How can a small helical protein hold on to a surface made mostly of loops, where greasy side chains sit among charges of both signs? That was the problem posed by this site on human retinoschisin, a secreted protein that helps keep the layers of the retina together. Covering such a surface displaces water, which is welcome around nonpolar groups but costly around polar ones.

The target sequence was: STEDEGEDPWYQKACKCDCQGGPNALWSAGATSLDCIPECPYHKPLGFESGEVTPDQITCSNPEQYVGWYSSWTANKARLNSQGFGCAWLSKFQDSSQWLQIDLKEIKVISGILTQGRCDIDEWMTKYSVQYRTDERLNWIYYKDQTGNNRVFYGNSDRTSTVQNLLRPPIISRFIRLIPLGWHVRIAIRMELLECVSKCA

The starting design, a 75-residue minibinder, was: GGDIREVKRILERYKDLLTEEDREFLEGVLDLVMFYEEIKDSGKQSEEYKRKLRALIRRYMRRARRIVARIRREQ

Modelled complex:
Amino acid sequence: STEDEGEDPWYQKACKCDCQGGPNALWSAGATSLDCIPECPYHKPLGFESGEVTPDQITCSNPEQYVGWYSSWTANKARLNSQGFGCAWLSKFQDSSQWLQIDLKEIKVISGILTQGRCDIDEWMTKYSVQYRTDERLNWIYYKDQTGNNRVFYGNSDRTSTVQNLLRPPIISRFIRLIPLGWHVRIAIRMELLECVSKCA
Amino acid sequence: GGDIREVKRILERYKDLLTEEDREFLEGVLDLVMFYEEIKDSGKQSEEYKRKLRALIRRYMRRARRIVARIRREQ
């Protein structure tokens, strides 16, 4: 990750933390009404690593294929910094039709994505796109770059490094999918999501 | 080929004695060994990757044998 992204126009002018609402109040107030573009004051891990994100929240494409010897590499295993056997989600098929999905249980403001490769062998995802939707009845929306094209996020180039991709603007949604677009050997992911929250408590 | 047979035999023979964690481990070792057998003679992966995978498999097979040794002591 880079230390300075000063060329991002959404961060030219940061607002002070307002502290009037809960953790997501910063984005509910609307940036334009404050004569500035709000900066996310704190990127809080959602809980992949800690376990606060529970197994039922993480799903993937082709779930029926996770039987027998694949049962140790399910979507639930995609947890940042996990070590040992069964430490990552391993996609059953290696193509761009695969996805890892997170149900946040409610609308949240997601400000970043952290990824790592597989902990025990050289397999990782190198590029991905992101889809989101607020309700399961709605069509998926791709996260766009500044030109209106589907944003391609660069992922990992080794198994151990953490690659951070901040979302500017953040995703305000309940459901998020990572769509692998490139990989080394097989698609393998350990991850964390960052929620945008206020530190003013 | 022999590692696949060995792991399958452990899973079957000790079906009622394996913990869930040990069963998950052994099933995952099958994934690694079957993948290695699929790619070992291909040119699609580097020799370095193949060597690392074989070394990992050897390490996991030693753990598999320790699981069996524990179960046999407890019978």

Every structure and binding outcome described here was computed, and none was measured.

The binder initially met the target through its second and third helices and the loop between them. Helix 2 ran past target Trp69, Tyr70, Phe85 and Arg186, the loop touched target Val185, and helix 3 covered the target stretch from Asp120 to Glu123. In each round, a script made mutations in the best binder so far, the incumbent, and the variant was compared with it.

Round 1 combined Glu27→Met with Ile71→Leu, and the pair was predicted to improve binding. On binder helix 2, Glu27 had rested against target Gly68 and Trp69 and hydrogen-bonded to Ser71. Methionine gave up that bond but kept the packing, plausibly offering the tryptophan a better, nonpolar neighbour. Binder position 71, on helix 3, had no lasting contact with the target before or after, although its contribution could not be separated out. Both mutations were carried forward.

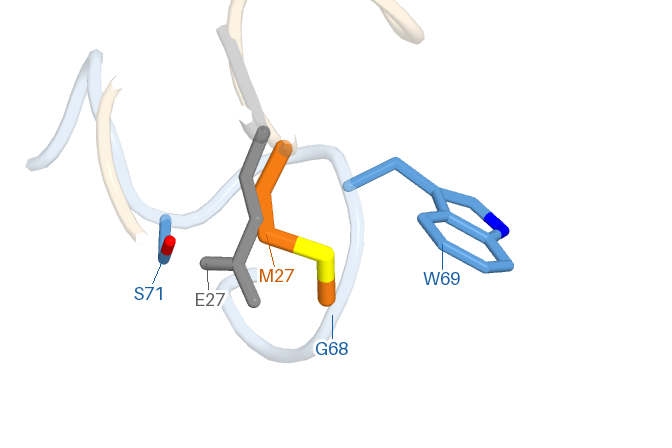
Glu27→Met is shown with the old side chain in gray, the new one in orange, and target Gly68, Trp69 and Ser71 in blue. Only one of the repeated predictions is pictured each time, with dashes for its possible hydrogen bonds; the discussion ignores those that don't recur across predictions.

Round 2 tried Met27→Gln and Leu71→Val, which left predicted binding about the same. Glutamine still lay against target Gly68 and Trp69 and added a hydrogen bond to the Trp69 backbone, while binder Leu30 lost touch with that tryptophan. The changes may have offset each other. Binder Val71 stayed out of the interface, and the incumbent stood.

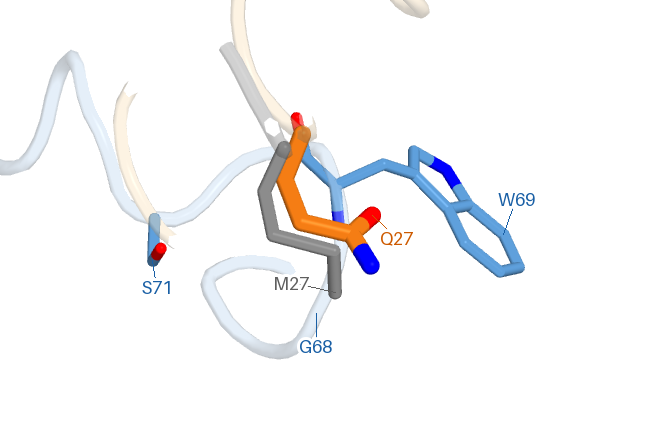
Met27→Gln is shown beside target Gly68, Trp69 and Ser71.

In round 3, Leu32→Asp, Leu53→Phe and Leu71→Val together outperformed the incumbent in silico. On binder helix 2, Leu32 had only grazed the target, whereas aspartate formed salt bridges with target Arg118 and Arg186. On helix 3, Phe53 took over leucine's contact with target Ile121, and Val71 again made none. Nearby, binder Asp31 switched its salt bridge from target Arg186 to Lys92, binder Tyr60 gained a hydrogen bond to target Arg118, and binder Met27 slipped off target Trp69. Giving the arginines a polar partner was the most appealing explanation, but the mutations arrived together, and all three entered the new incumbent.

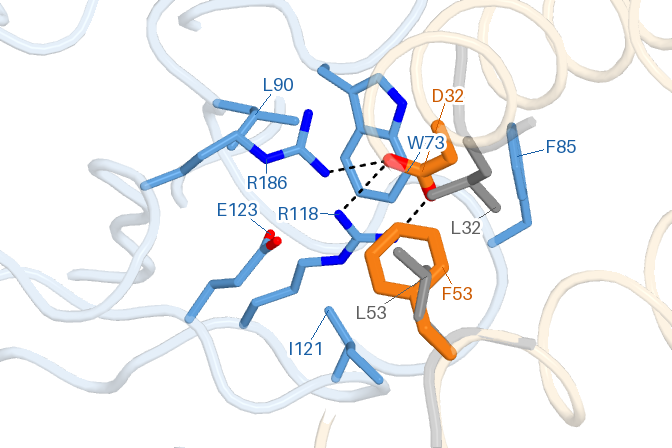
Leu32→Asp and Leu53→Phe are shown among target residues including Arg118, Ile121 and Arg186.

Round 4 made a single mutation, Gln45→Ile, for a predicted gain. Both side chains reached from the binder's loop to target Val185, so the partner was unchanged. A branched hydrocarbon probably suited valine better than a polar amide did, since a valine side chain has no hydrogen bonds to offer. This variant became the incumbent.

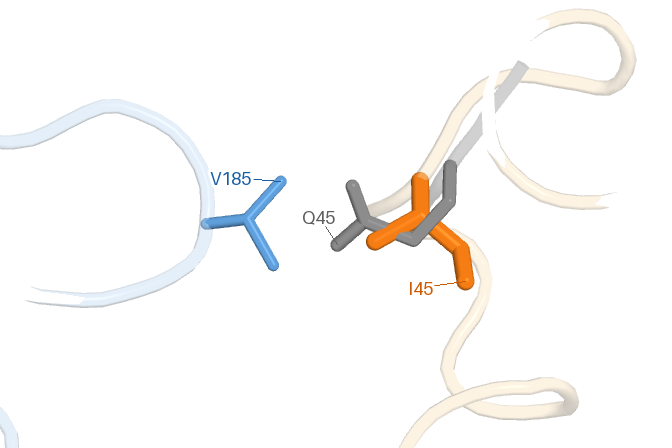
Gln45→Ile is shown next to target Val185.

Asp32→Glu, in round 5, was predicted to be tolerated, without benefit. The longer acid kept the salt bridges to target Arg118 and Arg186 and reached Trp73, but it also approached the negative charge of target Glu123. Binder Asp31 lost its bridge to target Lys92 as well. Gains and costs apparently balanced, and aspartate stayed.

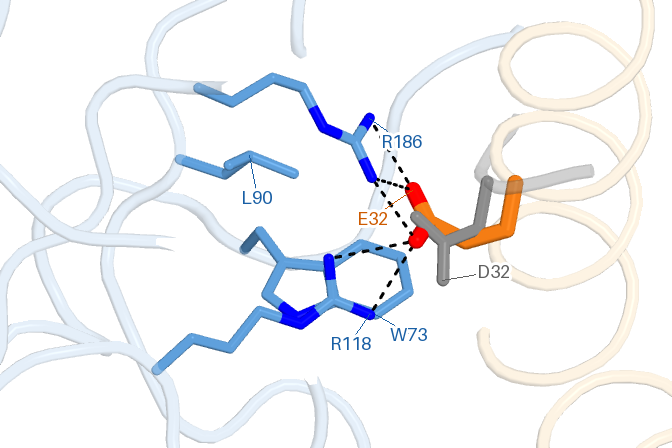
Asp32→Glu is shown with target Trp73, Leu90, Arg118 and Arg186.

Round 6 introduced Glu24→Asn, Val29→Lys and Asp31→Tyr, making the design far less likely to bind, by the model. In the incumbent's helix 2, Glu24 and Asp31 had paired with target Lys77 and Lys92, respectively, while Val29 leaned on target Phe85. The variant could not be placed reliably on the target. Removing acids that faced lysines and adding a charge at a nonpolar contact were both plausible causes. It was discarded.

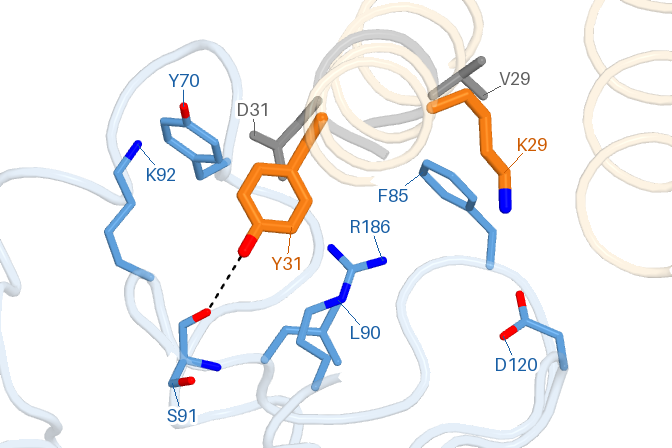
Asp31→Tyr and Val29→Lys are shown near target residues including Tyr70, Phe85 and Lys92.

Round 7 reversed an earlier mutation with Phe53→Leu, and predicted binding hardly moved. Leucine still met target Ile121, although contacts shifted elsewhere, with binder Ile45 leaving target Val185. The ring thus seemed dispensable, which strengthened the case for binder Asp32 in round 3. The incumbent kept Phe53.

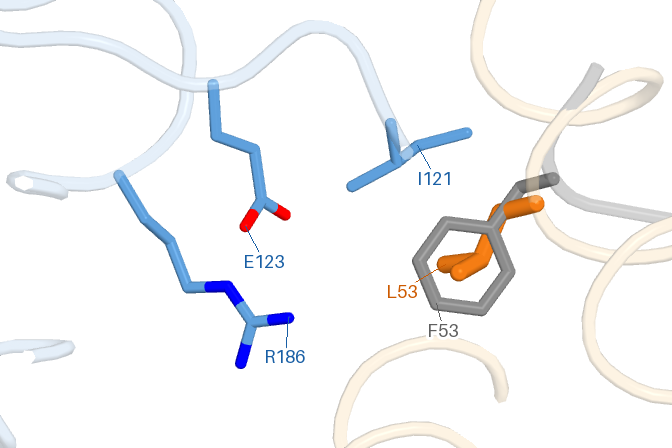
Phe53→Leu is shown with target Ile121, Glu123 and Arg186.

Met27→Gly followed in round 8 and was neutral in silico. With no side chain, binder position 27 only brushed target Trp69 and Tyr70, whereas the incumbent's methionine had settled back against Trp69. Binder Lys8 and Leu30 picked up contacts with those target rings, perhaps compensating. Met27 was retained, but its packing looked inessential, and any part it played in round 1 may have come from removing glutamate.

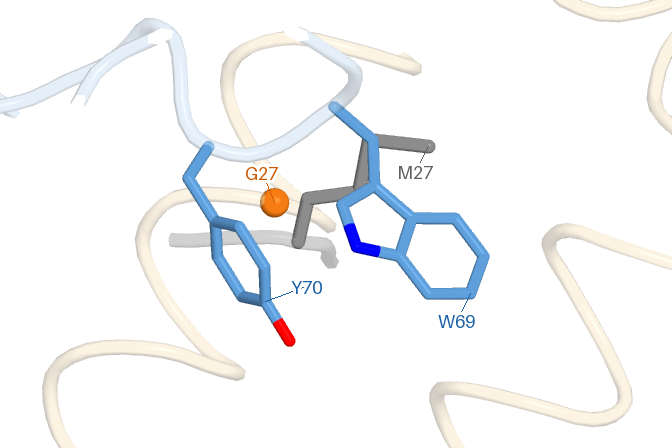
Met27→Gly is shown beside target Trp69 and Tyr70.

In round 9, Phe53→Tyr was predicted to impair binding. Tyrosine still packed against target Ile121, and the binder even gained contacts elsewhere, so the contacts did not explain the loss. One possibility was that the added hydroxyl had to shed water without finding a partner. The mutation was dropped.

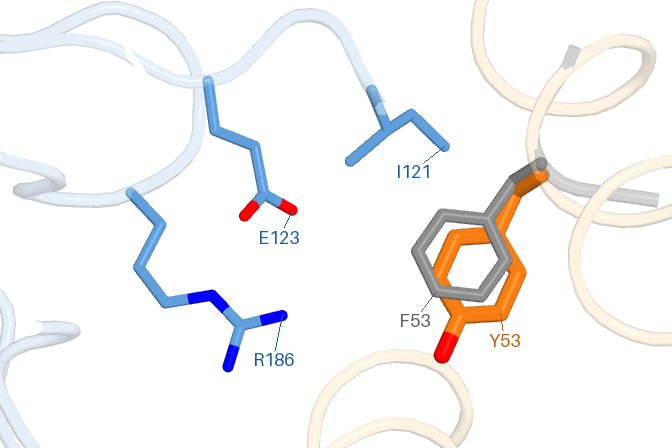
Phe53→Tyr is shown with target Ile121, Glu123 and Arg186.

Round 10 brought Leu30→Ile, Asp32→Tyr and Phe35→Trp, and with them a large predicted loss. Binder Tyr32 hydrogen-bonded to target Arg118 and Glu123, but the salt bridges were gone. Binder Trp35 touched target Val185 without keeping phenylalanine's contact with Arg186, while binder position 30 remained uninvolved. The whole pose shifted, pulling binder Glu24 from target Ser72 and Lys77. The larger rings on helix 2 may not have fitted the original arrangement, and none of the mutations was kept.

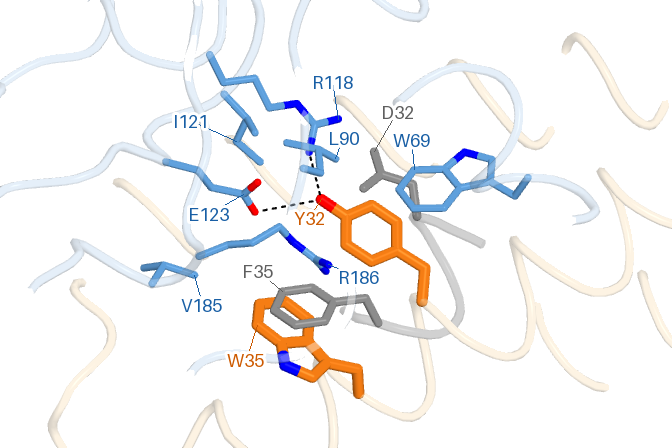
Asp32→Tyr and Phe35→Trp are shown among target residues including Arg118, Glu123, Val185 and Arg186.

Tyr60→Ile, alone in round 11, was predicted to be severely damaging. From binder helix 3, tyrosine had packed against target Phe85 and hydrogen-bonded to Arg118. With isoleucine, no trustworthy pose emerged. The shorter side chain had neither a ring nor a hydroxyl, and either absence could have mattered. Tyr60 stayed.

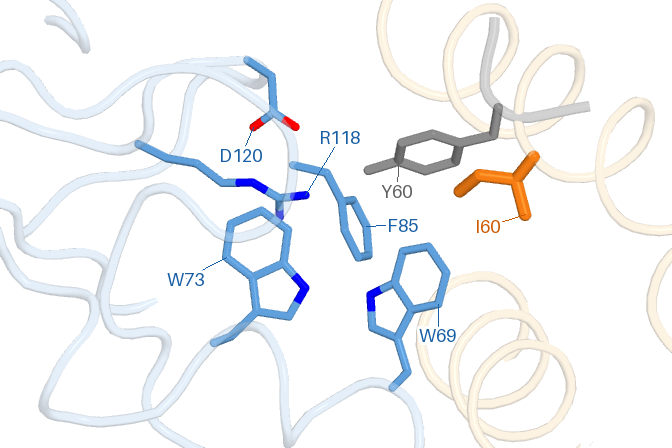
Tyr60→Ile is shown near target residues including Phe85, Arg118 and Asp120.

Round 12 tested Phe35→Tyr, which performed on a par with the incumbent in silico. The ring on binder helix 2 stayed against target Arg186 and exchanged packing on target Val185 for a hydrogen bond to its backbone. Unlike at binder position 53, the tyrosine found a polar partner, which may have made it acceptable. It was not adopted.

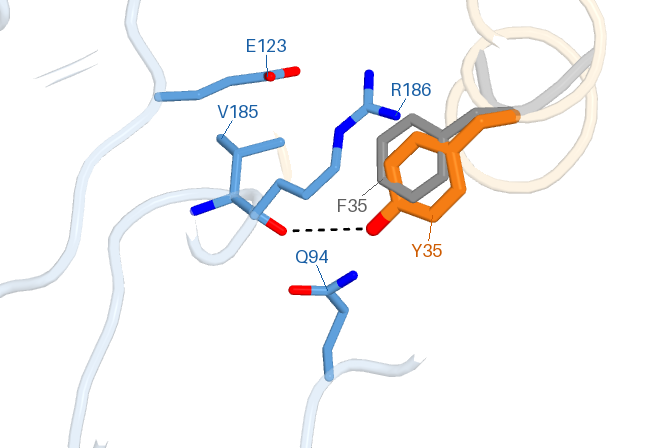
Phe35→Tyr is shown with target Gln94, Glu123, Val185 and Arg186.

Phe25→Met, Asp32→Gln and Ile39→Met made up round 13, with no appreciable change in predicted binding. Along binder helix 2, Met25 preserved the contact with target Phe85, and Met39 lost what had been a marginal touch on target Val185. Binder Gln32 replaced the salt bridges to target Arg118 and Arg186 with hydrogen bonds and lay against Trp73. In this combination, at least, a neutral polar partner seemed enough for the arginines. The incumbent was unchanged.

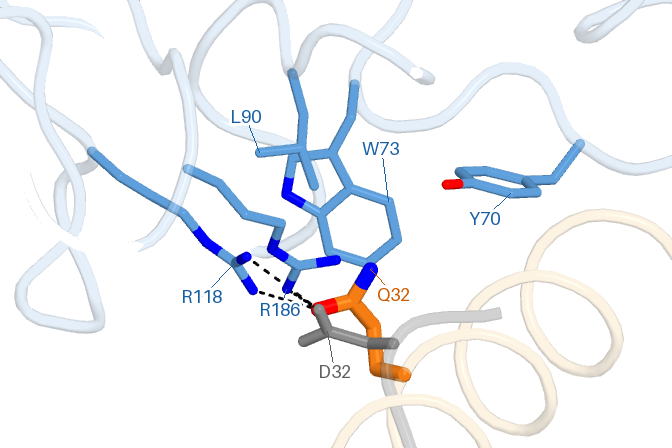
Asp32→Gln is shown among target residues including Trp73, Arg118 and Arg186.

Round 14 combined Asp32→Tyr, Phe53→Leu and Tyr60→Leu, and the variant underperformed badly in silico. It had no dependable pose to inspect. Since leucine alone had been tolerated at binder position 53, suspicion fell on the other mutations, each of which replaced a partner of target Arg118. The variant was set aside.

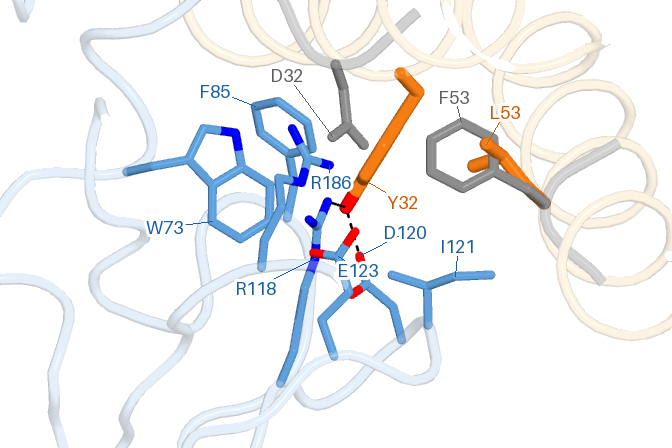
Asp32→Tyr and Phe53→Leu are shown near target residues including Arg118, Ile121 and Arg186.

In round 15, Met27→Gln, Ile45→Tyr and Phe53→Lys produced a predicted loss. Binder Gln27 hydrogen-bonded to target Gly68 and Ser71, and binder Tyr45 stayed on target Val185. Binder Lys53 kept the contact with target Ile121 and formed a salt bridge to Glu123, but brought its positive charge close to target Arg118 and Arg186. Repulsion may have outweighed the new bonds, though the lysine was never tested alone. The incumbent held.

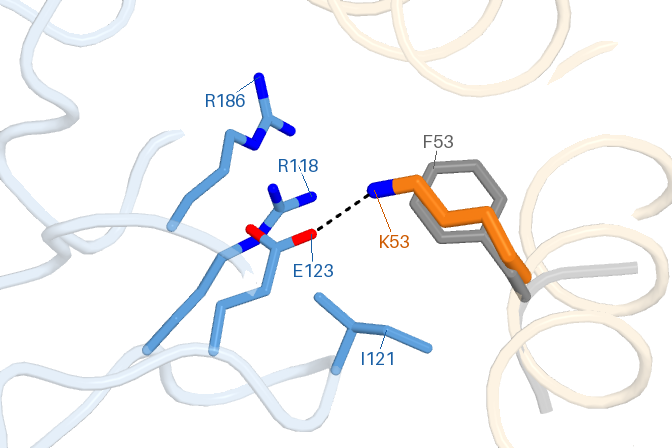
Phe53→Lys is shown with target Arg118, Ile121, Glu123 and Arg186.

Round 16 tried Phe25→Trp, Tyr49→Phe and Phe53→Ile, which were predicted to impair binding sharply. No reliable complex was obtained. On binder helix 3, Tyr49 had nestled among target Ile121, Asp122, Glu123 and Val185, making a hydrogen bond to Glu123 that a phenylalanine side chain could not supply. Extra bulk beside target Phe85, or altered branching beside Ile121, might also have contributed. All three were rejected.

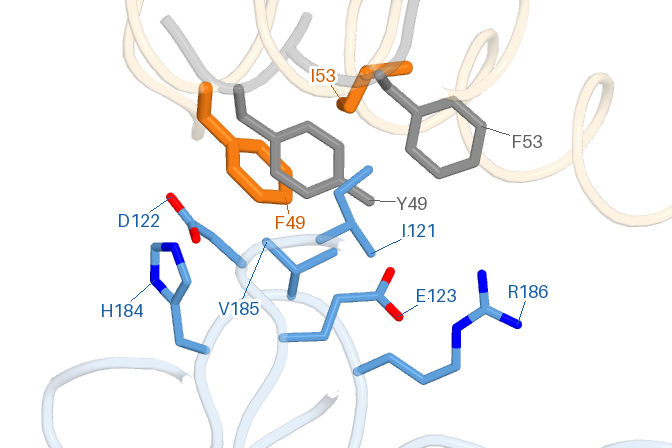
Tyr49→Phe and Phe53→Ile are shown among target residues including Ile121, Asp122, Glu123 and Val185.

With Phe25→Met, Ile45→Tyr and Tyr49→Asn, the design in round 17 was much less likely to bind, by the model. Its position on the target was again uncertain. Binder Met25 had appeared in a tolerated variant and Tyr45 in a milder loss, so the leading suspect was Asn49, probably too small to span tyrosine's patch from target Ile121 to Val185. Nothing was carried forward.

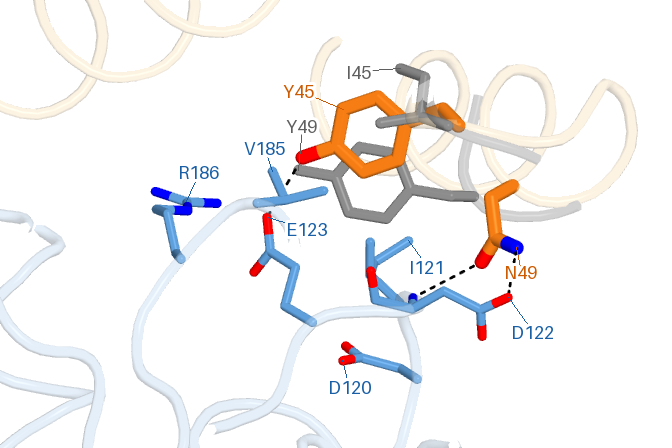
Tyr49→Asn and Ile45→Tyr are shown near target residues including Ile121, Glu123 and Val185, with the old binder laid onto the new pose.

Round 18 made only Tyr49→Leu, and the predicted loss was large. Leucine still touched target Ile121 and Asp122 but lost Val185 and Glu123, including the hydrogen bond. The effects reached binder helix 2, where Glu24 and Asp31 parted from target Lys77 and Lys92. This isolated the importance of binder Tyr49 and suggested that it helped seat the whole interface.

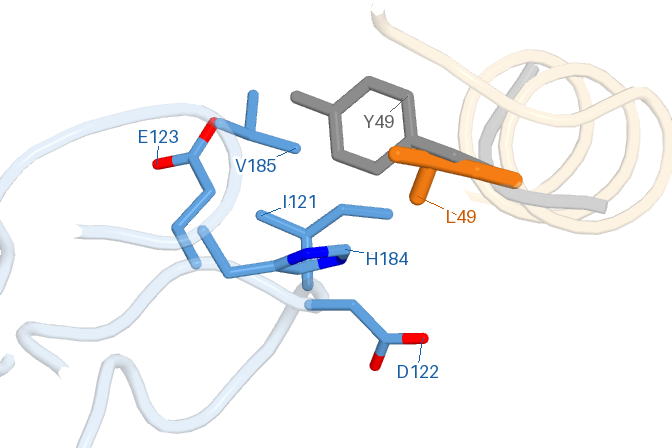
Tyr49→Leu is shown with target Ile121, Asp122, Glu123, His184 and Val185.

The best design overall was the incumbent from round 4, carrying Glu27→Met, Leu32→Asp, Gln45→Ile, Leu53→Phe and Ile71→Val. It far outperformed the starting design in silico, and its interface was predicted with confidence.

Its sequence was: GGDIREVKRILERYKDLLTEEDREFLMGVLDDVMFYEEIKDSGKISEEYKRKFRALIRRYMRRARRIVARVRREQ

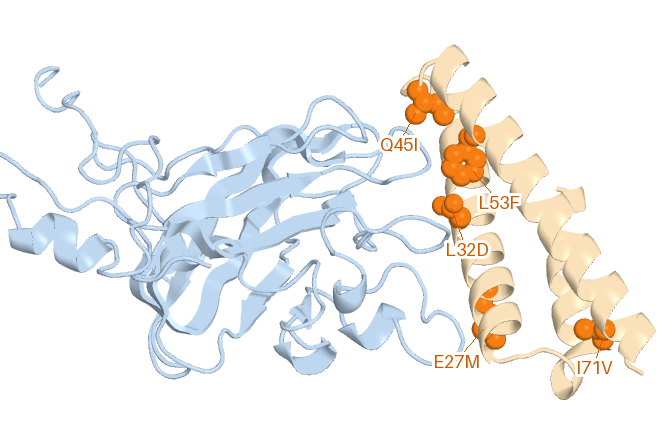
The whole final complex is shown with the target in pale blue, the binder in pale orange, and side chains that differ from the start as orange spheres.

Against this target, the predictions favored a binder anchored by tyrosines that both packed and hydrogen-bonded: Tyr49 against target Ile121 to Glu123 and Val185, and Tyr60 against target Phe85 and Arg118. At binder position 32 they favored a modestly sized polar partner for target Arg118 and Arg186, with aspartate matched by glutamate and, in one combination, glutamine. Nonpolar side chains suited the target's nonpolar spots, with isoleucine at binder position 45 facing Val185, and phenylalanine or leucine at 53 facing Ile121. Binder Glu24, Val29 and Asp31 looked worth keeping, though they were tested only as a group, while position 27 was permissive and 35 accepted phenylalanine or tyrosine.

The predictions argued against aliphatic replacements for either anchoring tyrosine, and against a hydroxyl on the ring at binder position 53. Less directly, since the evidence came from combined mutations, they also disfavored a bulky aromatic at binder position 32 and a positive charge at 53, close to the target's arginines.